# Mutating a nanobody against 3-deoxy-manno-octulosonate cytidylyltransferase

The target is 3-deoxy-manno-octulosonate cytidylyltransferase from the Bacteroidota/Chlorobiota group.

Target sequence: MKFLGIIPARYASTRFPGKPLADMDGRPMIRRVYEQVIETVDRLYVATDDARIEAAVKAFGGEVVMTSEAHRSGTDRCHEACTKVGEEFDVVINIQGDEPFIRPQQIERLKECFSSPEVQIATLAKAFAKDGDFEATLFNPNTPKVVMNKNGDALYFSRSIIPYIRGKIHTEWLAQHVFYKHIGLYAYRADVLSKIARLPQSSLEQAESLEQLRWLENGYRIRVGITEQETIGIDTPDDMERAIAFLRSRAK

Starting nanobody, numbered sequentially along the chain: QVKLEESGGGLVQAGGSLRLSCAASGRTYSIILEGWFRQTPGKERELVAAISSDGGLTHYADSVKGRFTISRDNAKSTVYLQMNSLKPEDTAVYYCAALLKGSSPNYWGPGTQVTVSS

Structure prediction before any mutation:
């Protein structure tokens, strides 16, 4: 089975323009991501629409594919990159170019899902700590939750707490049930990627602002790999920004 | 709340080694990252090394790569910085720091002096 890694990266961002190029101890963030995952896949490309990102990737000897500025999602960018590579692959792995804490073990766990030939799309989840801070973790709507059937396929993803624990107050819920945090890393069979890239935005996707609900709403199955590992326990975009600031070599 | 206490600093000759320890207490389960920063008089603190709470990801400043190793012992809630092949320019106050989940500011230890003599 052949795995293609794609790192979609764009310069434009409302919160952090040029984030993939942000300096992390004298090297761009995209380089750290690239180096973390290069050994986990058969081929790896950065997919971008920006010449500055292209130049940075070429400068450290990485592979890059130029893609359309018109893409509104990393999924669409991954699909275009996959078609442009011209080599056949069984599975495409979507790796965020602005997440320098990505771990090879997360990629390896994701790949293991495809040992089952029926798997179309795979993602990851981790159990919430039983004695964790309810307010900062489970209740946080920036941390998507997932529930799965007995085969490990997703039943639903939500920013709300799922499932509901009847007859208990919220502060007791982590002690009563094992809840799962979604880790937003995806892999797709190459043929499935081409199909889901054509789907219009869906009602549940719009309501939750969760792209994967488009795929579920259209009848695609999403296998959820359970991992004990996560990207350093970051639950929110704000925690990600603080973690990046922590790692920069200058503190003022 | 988390409290950080450094130990292991001191005077050492160039080419020598020291091991710094940072013991954490309090709500240590909320820690995302721990690291070592250093500061010389008149300069800003600079990152030396960082480690994730599960030990799986490490980060080093270029000036210390290959000479310093960060590690952790979660049973003791302690992070270590093994400093080998020390140079006079490594002379600084070394601070342990922790980043916690949520909106909490970074936590800092009081610092430990490392002096490398020629």
């Amino acid at each position: 089975m052949k795995f293609l890694g794609i790192i979609p990266a764009r310069y434009a961002s409302t919160r952090f323009p040029g984030k993939p190029l942000a300096d992390m101890d004298g090297r761009p963030m995209i380089r750290r991501v690239y180096e973390q995952v290069i050994e986990t896949v058969d081929r790896l490309y950065v997919a971008t629409d920006d010449a500055r990102i292209e130049a940075a990737v070429k400068a450290f000897g990485g592979e890059v594919v130029m893609t359309s500025e018109a893409h509104r999602s990393g999924t669409d960018r991954c699909h275009e990159a996959c078609t442009k590579v011209g080599e056949e692959f069984d599975v495409v792995i979507n790796i965020q170019g602005d997440e320098p804490f990505i771990r090879p073990q997360q990629i390896e766990r994701l790949k293991e899902c495809f040992s089952s030939p029926e798997v179309q799309i795979a993602t990851l989840a981790k159990a919430f700590a039983k004695d964790g801070d309810f307010e900062a973790t489970l209740f946080n709507p920036n941390t998507p939750k997932v529930v799965m059937n007995k085969n490990g396929d997703a039943l639903y993803f939500s920013r709300s707490i799922i499932p509901y624990i009847r007859g208990k107050i919220h502060t007791e819920w982590l002690a009563q049930h094992v809840f799962y945090k979604h880790i937003g890393l995806y892999a797709y069979r190459a043929d499935v990627l081409s199909k889901i890239a054509r789907l219009p935005q869906s009602s549940l996707e719009q309501a939750e602002s969760l792209e994967q609900l488009r795929w579920l709403e259209n009848g695609y199955r999403i296998r959820v790999g359970i991992t004990e590992q996560e990207t350093i326990g970051i639950d929110t975009p704000d925690d990600m920004e603080r973690a990046i600031a922590f790692l920069r070599s200058r503190a003022k | 709340q988390v409290k950080l206490e450094e130990s292991g600093g001191g005077l050492v000759q160039a080419g020598g080694s020291l091991r710094l320890s940072c013991a954490a207490s309090g709500r240590t389960y909320s820690i995302i990252l721990e690291g070592w920063f250093r500061q010389t008089p008149g300069k800003e603190r600079e990152l030396v090394a960082a480690i994730s709470s599960d030990g799986g990801l490490t980060h080093y400043a270029d000036s210390v790569k290959g000479r310093f190793t960060i590690s952790r012992d979660n049973a003791k809630s302690t992070v270590y910085l093994q400093m080998n092949s020390l140079k006079p320019e490594d002379t600084a106050v070394y601070y342990c720091a922790a980043l916690l989940k949520g909106s909490s500011p970074n936590y800092w230890g009081p610092g430990t002096q490392v002096t490398v003599s020629s």

Every structure here, and every gain, loss or lack of change, is a computed estimate rather than a measurement.

## D to P at position 54, G to E at position 56

What happens when the nanobody's CDR2 loop takes a proline and a glutamate?

Prediction: The pair is computed to be unfavorable. In the starting design, D54 forms a salt bridge with target R103, and G56 just grazes that arginine. The candidate cannot be placed reliably on the target, so its contacts are unknown. Either mutation might strain the loop, and the parent sequence stays.

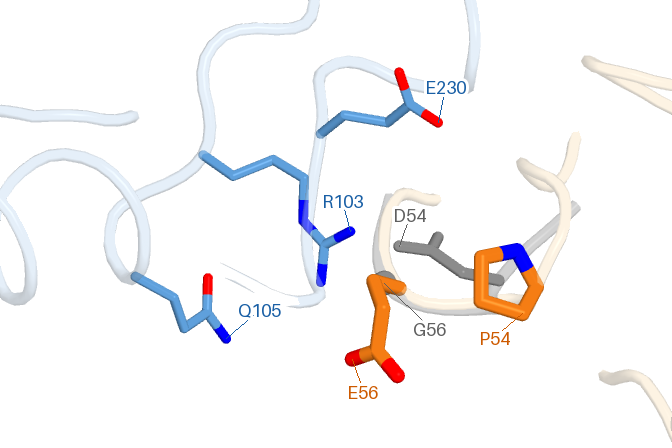
D to P at 54 and G to E at 56, overlaid on the earlier pose near target R103, Q105 and E230, with old side chains gray, new ones orange and target residues blue. Here and below, any dashes link polar atoms that lie close in one sampled model; the text goes by what most predictions agree on, which may be fewer bonds.

## D to N at position 54, S to P at position 104

How does an amide in CDR2 fare alongside a proline in CDR3?

Prediction: This candidate is computed to be favorable and becomes the parent sequence. N54 gives up the salt bridge but hydrogen-bonds to the backbone of target F101 and E230. It also rests against R103, E230 and I232, with its own backbone bonding to R103. P104 makes a backbone hydrogen bond to target R242, which serine only brushed. Either mutation could account for the gain.

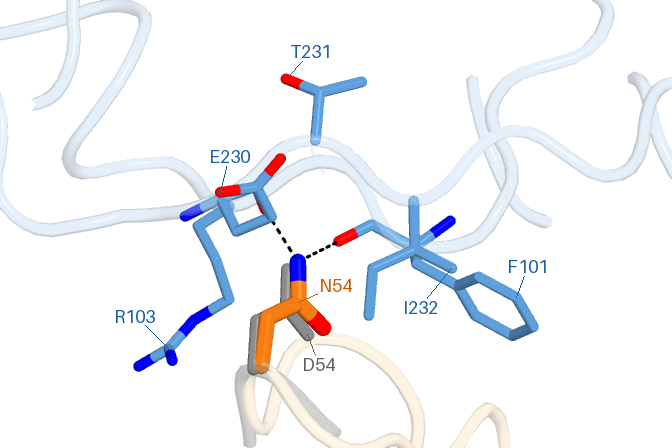
D to N at 54, with the old binder overlaid on the new pose, beside target F101, R103, E230, T231 and I232.

## N to D at position 54

What if the aspartate returns while P104 stays?

Prediction: The reversal is computed to be unfavorable, so N54 remains. D54 recovers the salt bridge with target R103 but loses the hydrogen bonds to the target backbone. Asparagine's amide can donate to backbone carbonyls, whereas a charged aspartate cannot and may also be repelled by target E230. That likely outweighs the ion pair.

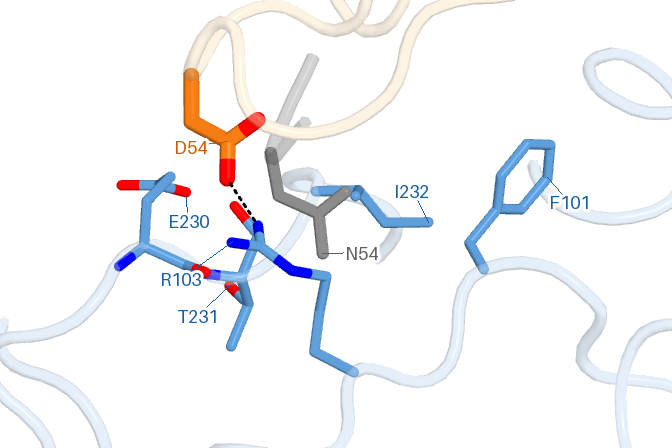
N to D at 54, with target F101, R103, E230, T231 and I232.

## T to Q at position 58, L to Q at position 100

Do two glutamines, in CDR2 and CDR3, make a difference?

Prediction: The computed effect is neutral, and neither is kept. Position 58 skims target R32 before and after. Position 100 holds target R242 through a backbone hydrogen bond, which glutamine makes just as leucine does.

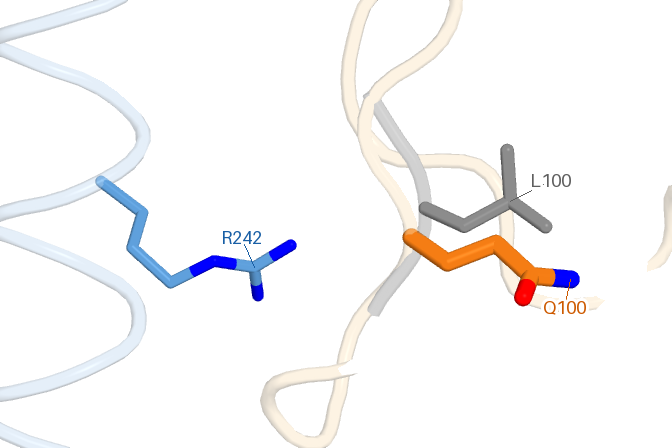
L to Q at 100, next to target R242.

## L to W at position 57

How does a large aromatic side chain sit in CDR2?

Prediction: Tryptophan is computed to be favorable and joins the parent sequence. L57 lies against target R32 and F101, while W57 reaches F101, R103 and L247. Its broad ring plausibly covers more of this largely nonpolar patch. The pose also shifts: nanobody L33 and S52 now meet target I232, while nanobody Y29 loses its hydrogen bond to target D133.

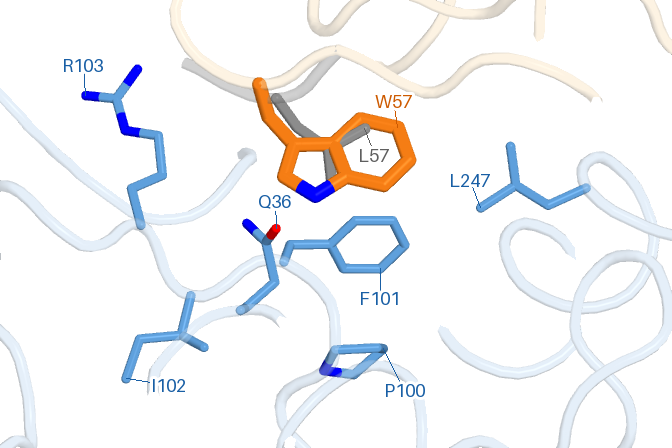
L to W at 57, with the old binder overlaid on the new pose, among target Q36, P100, F101, I102, R103 and L247.

## N to Y at position 106

What does an aromatic ring do in CDR3?

Prediction: No real change is computed, and N106 stays. Both residues lean on target F246, and tyrosine adds hydrogen bonds to the backbone of R242 and F246. The contacts do not explain why these bring no benefit.

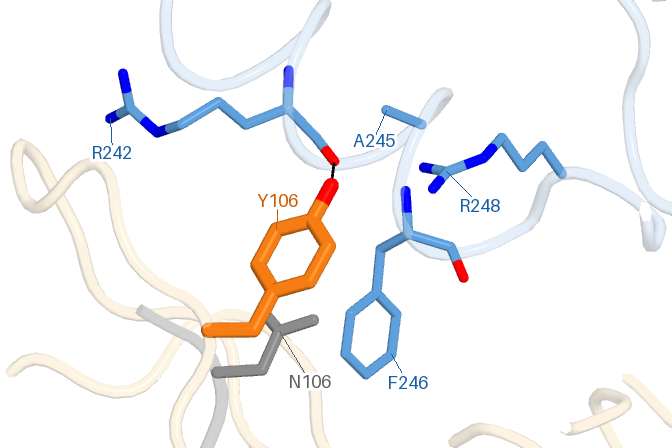
N to Y at 106, near target R242, A245, F246 and R248.

## G to R at position 56

How does this CDR2 position respond to a long, positive side chain?

Prediction: Arginine comes out neutral and is not carried forward. The backbone hydrogen bond from position 56 to target R103 survives, and the new side chain lies along R103. Any benefit from that contact may be offset by bringing like charges together.

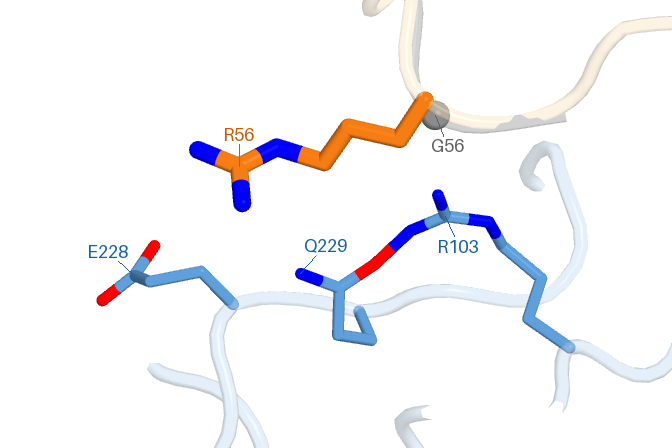
G to R at 56, beside target R103, E228 and Q229.

## Y to S at position 29, S to A at position 103

What follows from trimming one side chain in CDR1 and another in CDR3?

Prediction: Together they are computed to be unfavorable, and both are dropped. Y29 lightly touches target D133, whereas S29 has no lasting contact. The backbone hydrogen bonds from nanobody positions 103 and 100 to target R242 also disappear. This candidate cannot show which loss matters.

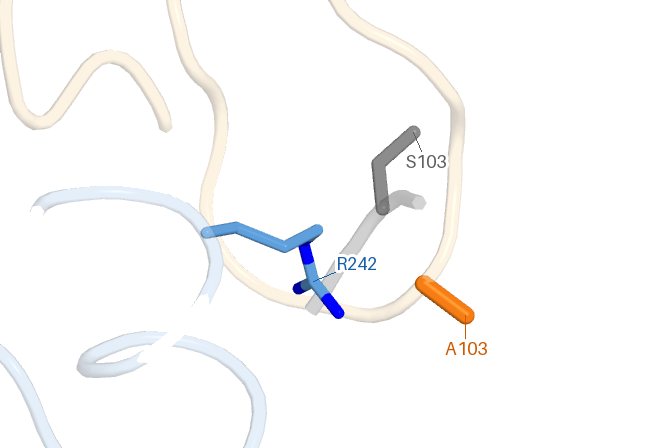
S to A at 103, with the old binder overlaid on the new pose, near target R242.

## A to I at position 97, K to N at position 101

What comes of adding bulk and removing a charge in CDR3?

Prediction: The combination is computed to be strongly unfavorable, leaving the parent sequence in place. In the parent, A97 sits against target F246 and K101 forms a salt bridge with target D235. The candidate has no dependable pose. Crowding at F246 and loss of the ion pair are both possible causes.

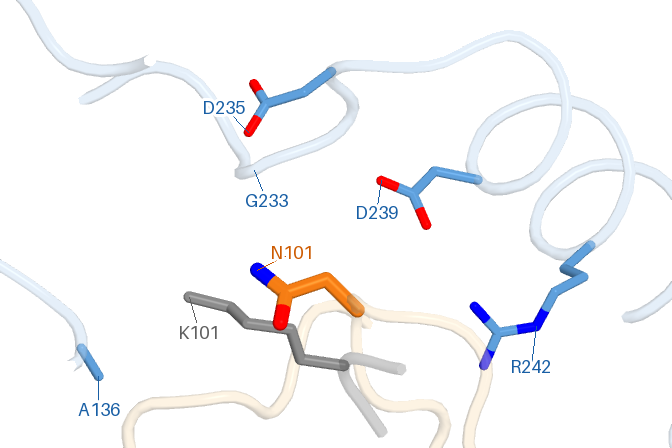
K to N at 101, with target A136, G233, D235, D239 and R242.

## W to F at position 57

How does a smaller aromatic ring compare in CDR2?

Prediction: Phenylalanine is computed to be unfavorable, so W57 stays. F57 keeps target F101 and L247 but, like the earlier leucine, touches R32 instead of R103. Nanobody D62 also loses its salt bridge with target R27, although Y29 regains its bond to target D133. Tryptophan's reach seems to matter beyond aromatic character alone.

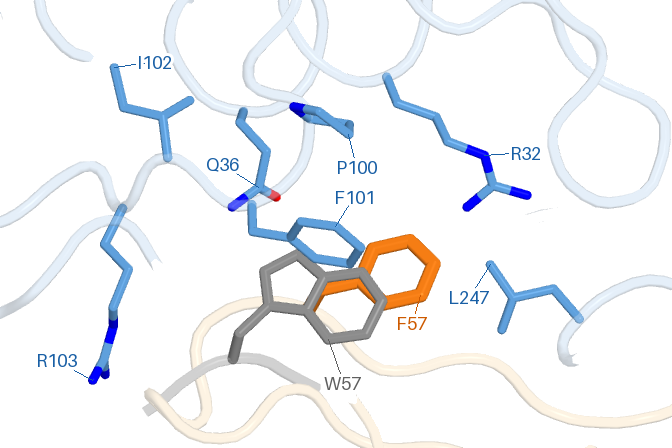
W to F at 57, among target R32, Q36, P100, F101, I102, R103 and L247.

## K to N at position 101

What does this CDR3 mutation do by itself?

Prediction: On its own it is computed to be neutral, and the lysine is retained. N101 loses the salt bridge with target D235 and only brushes D239 and R242. The ion pair thus appears dispensable, which points to isoleucine at 97 as the main problem in the earlier double mutation.

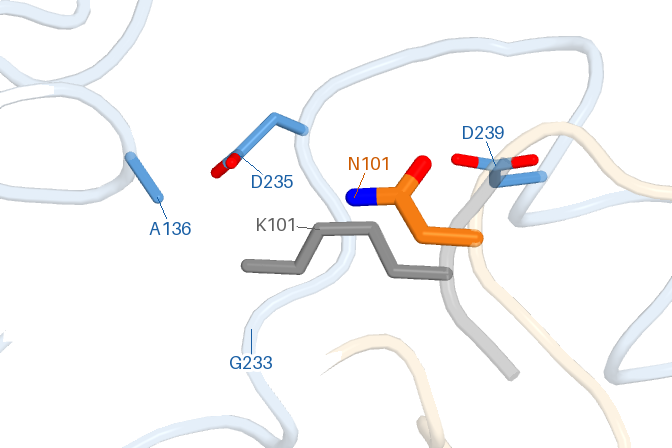
K to N at 101, beside target A136, G233, D235 and D239.

## Y to Q at position 29

How does glutamine compare with tyrosine in CDR1?

Prediction: The swap is computed to be unfavorable and is discarded. The faint contact with target D133 goes, and so do more distant ones, including the bond from nanobody L100 to target R242 and the salt bridge from K101 to target D235. The effect may be indirect, as the local contacts explain little.

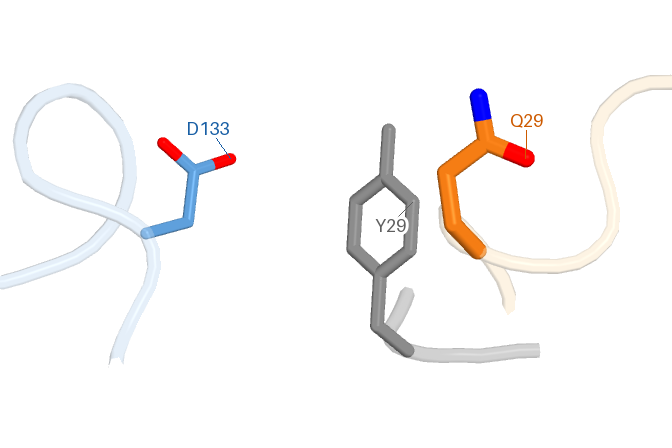
Y to Q at 29, near target D133.

## S to G at position 53, S to E at position 103

What happens when two serines, in CDR2 and CDR3, are replaced?

Prediction: This pair is computed to be favorable, and both enter the parent sequence. Position 53 has no persistent target contact either way, but neighboring N54 gains a hydrogen bond to the backbone of target T231. E103 only grazes target R242, and the backbone bonds from nanobody 100 and 103 to that arginine are lost, so they seem inessential. Glycine may let CDR2 settle, or glutamate may complement R242's charge, but neither is tested alone.

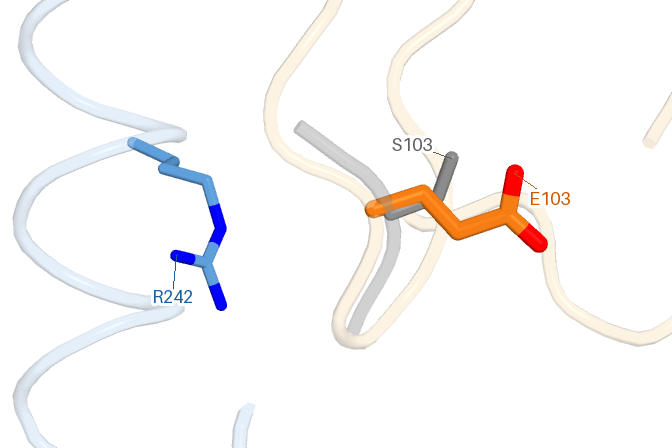
S to E at 103, next to target R242.

## Y to K at position 29, G to S at position 35

What do a lysine and a serine bring to CDR1?

Prediction: The net computed effect is neutral, and neither is adopted. K29 lacks even tyrosine's light touch on target D133. S35 sits more closely against target F246 than glycine does, but nanobody F37 loses F246 and I32 loses target I232. These gains and losses may cancel.

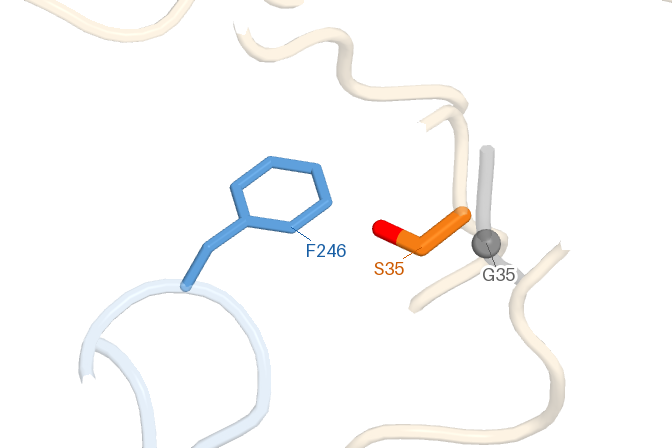
G to S at 35, beside target F246.

## The resulting design

The best design overall: QVKLEESGGGLVQAGGSLRLSCAASGRTYSIILEGWFRQTPGKERELVAAISGNGGWTHYADSVKGRFTISRDNAKSTVYLQMNSLKPEDTAVYYCAALLKGEPPNYWGPGTQVTVSS

It carries G53, N54, W57, E103 and P104. It is computed to be far more favorable than the starting nanobody, with a confidently modelled interface.

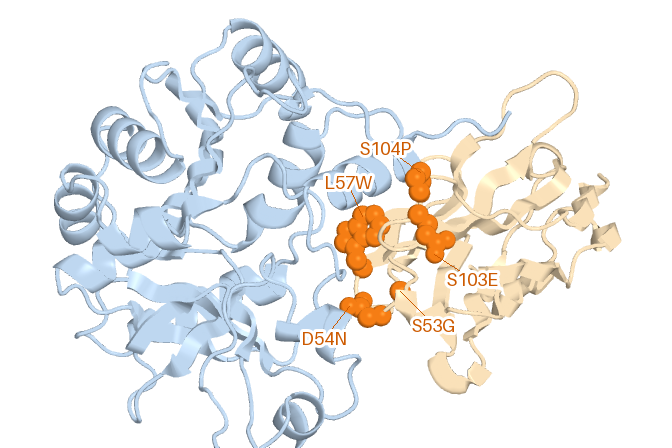
The whole final complex, with the target pale blue, the nanobody pale orange and side chains that differ from the start as orange spheres.

## What this target wants from a binder

The predictions favor nonpolar cover over target F101, I232, A243, F246 and L247, supplied by nanobody I32, L33, F37, L47, W57, A97 and L99. Tryptophan does better at 57 than leucine or phenylalanine. Position 97, facing target F246, probably needs to stay small.

At nanobody 54, they favor a neutral amide that can bond to the target backbone around E230 and T231. In the final model, further polar links run from the backbones of nanobody G56 and G102 to target R103 and D239, from H59 to target D25, and from D62 to target R27.

The predictions argue against aspartate at 54, glutamine at 29, and the pairings of P54 with E56, S29 with A103, and especially I97 with N101. Salt bridges alone are a poor guide here: the one to target D235 can go without computed cost, and the one to target R103 is better traded for hydrogen bonds.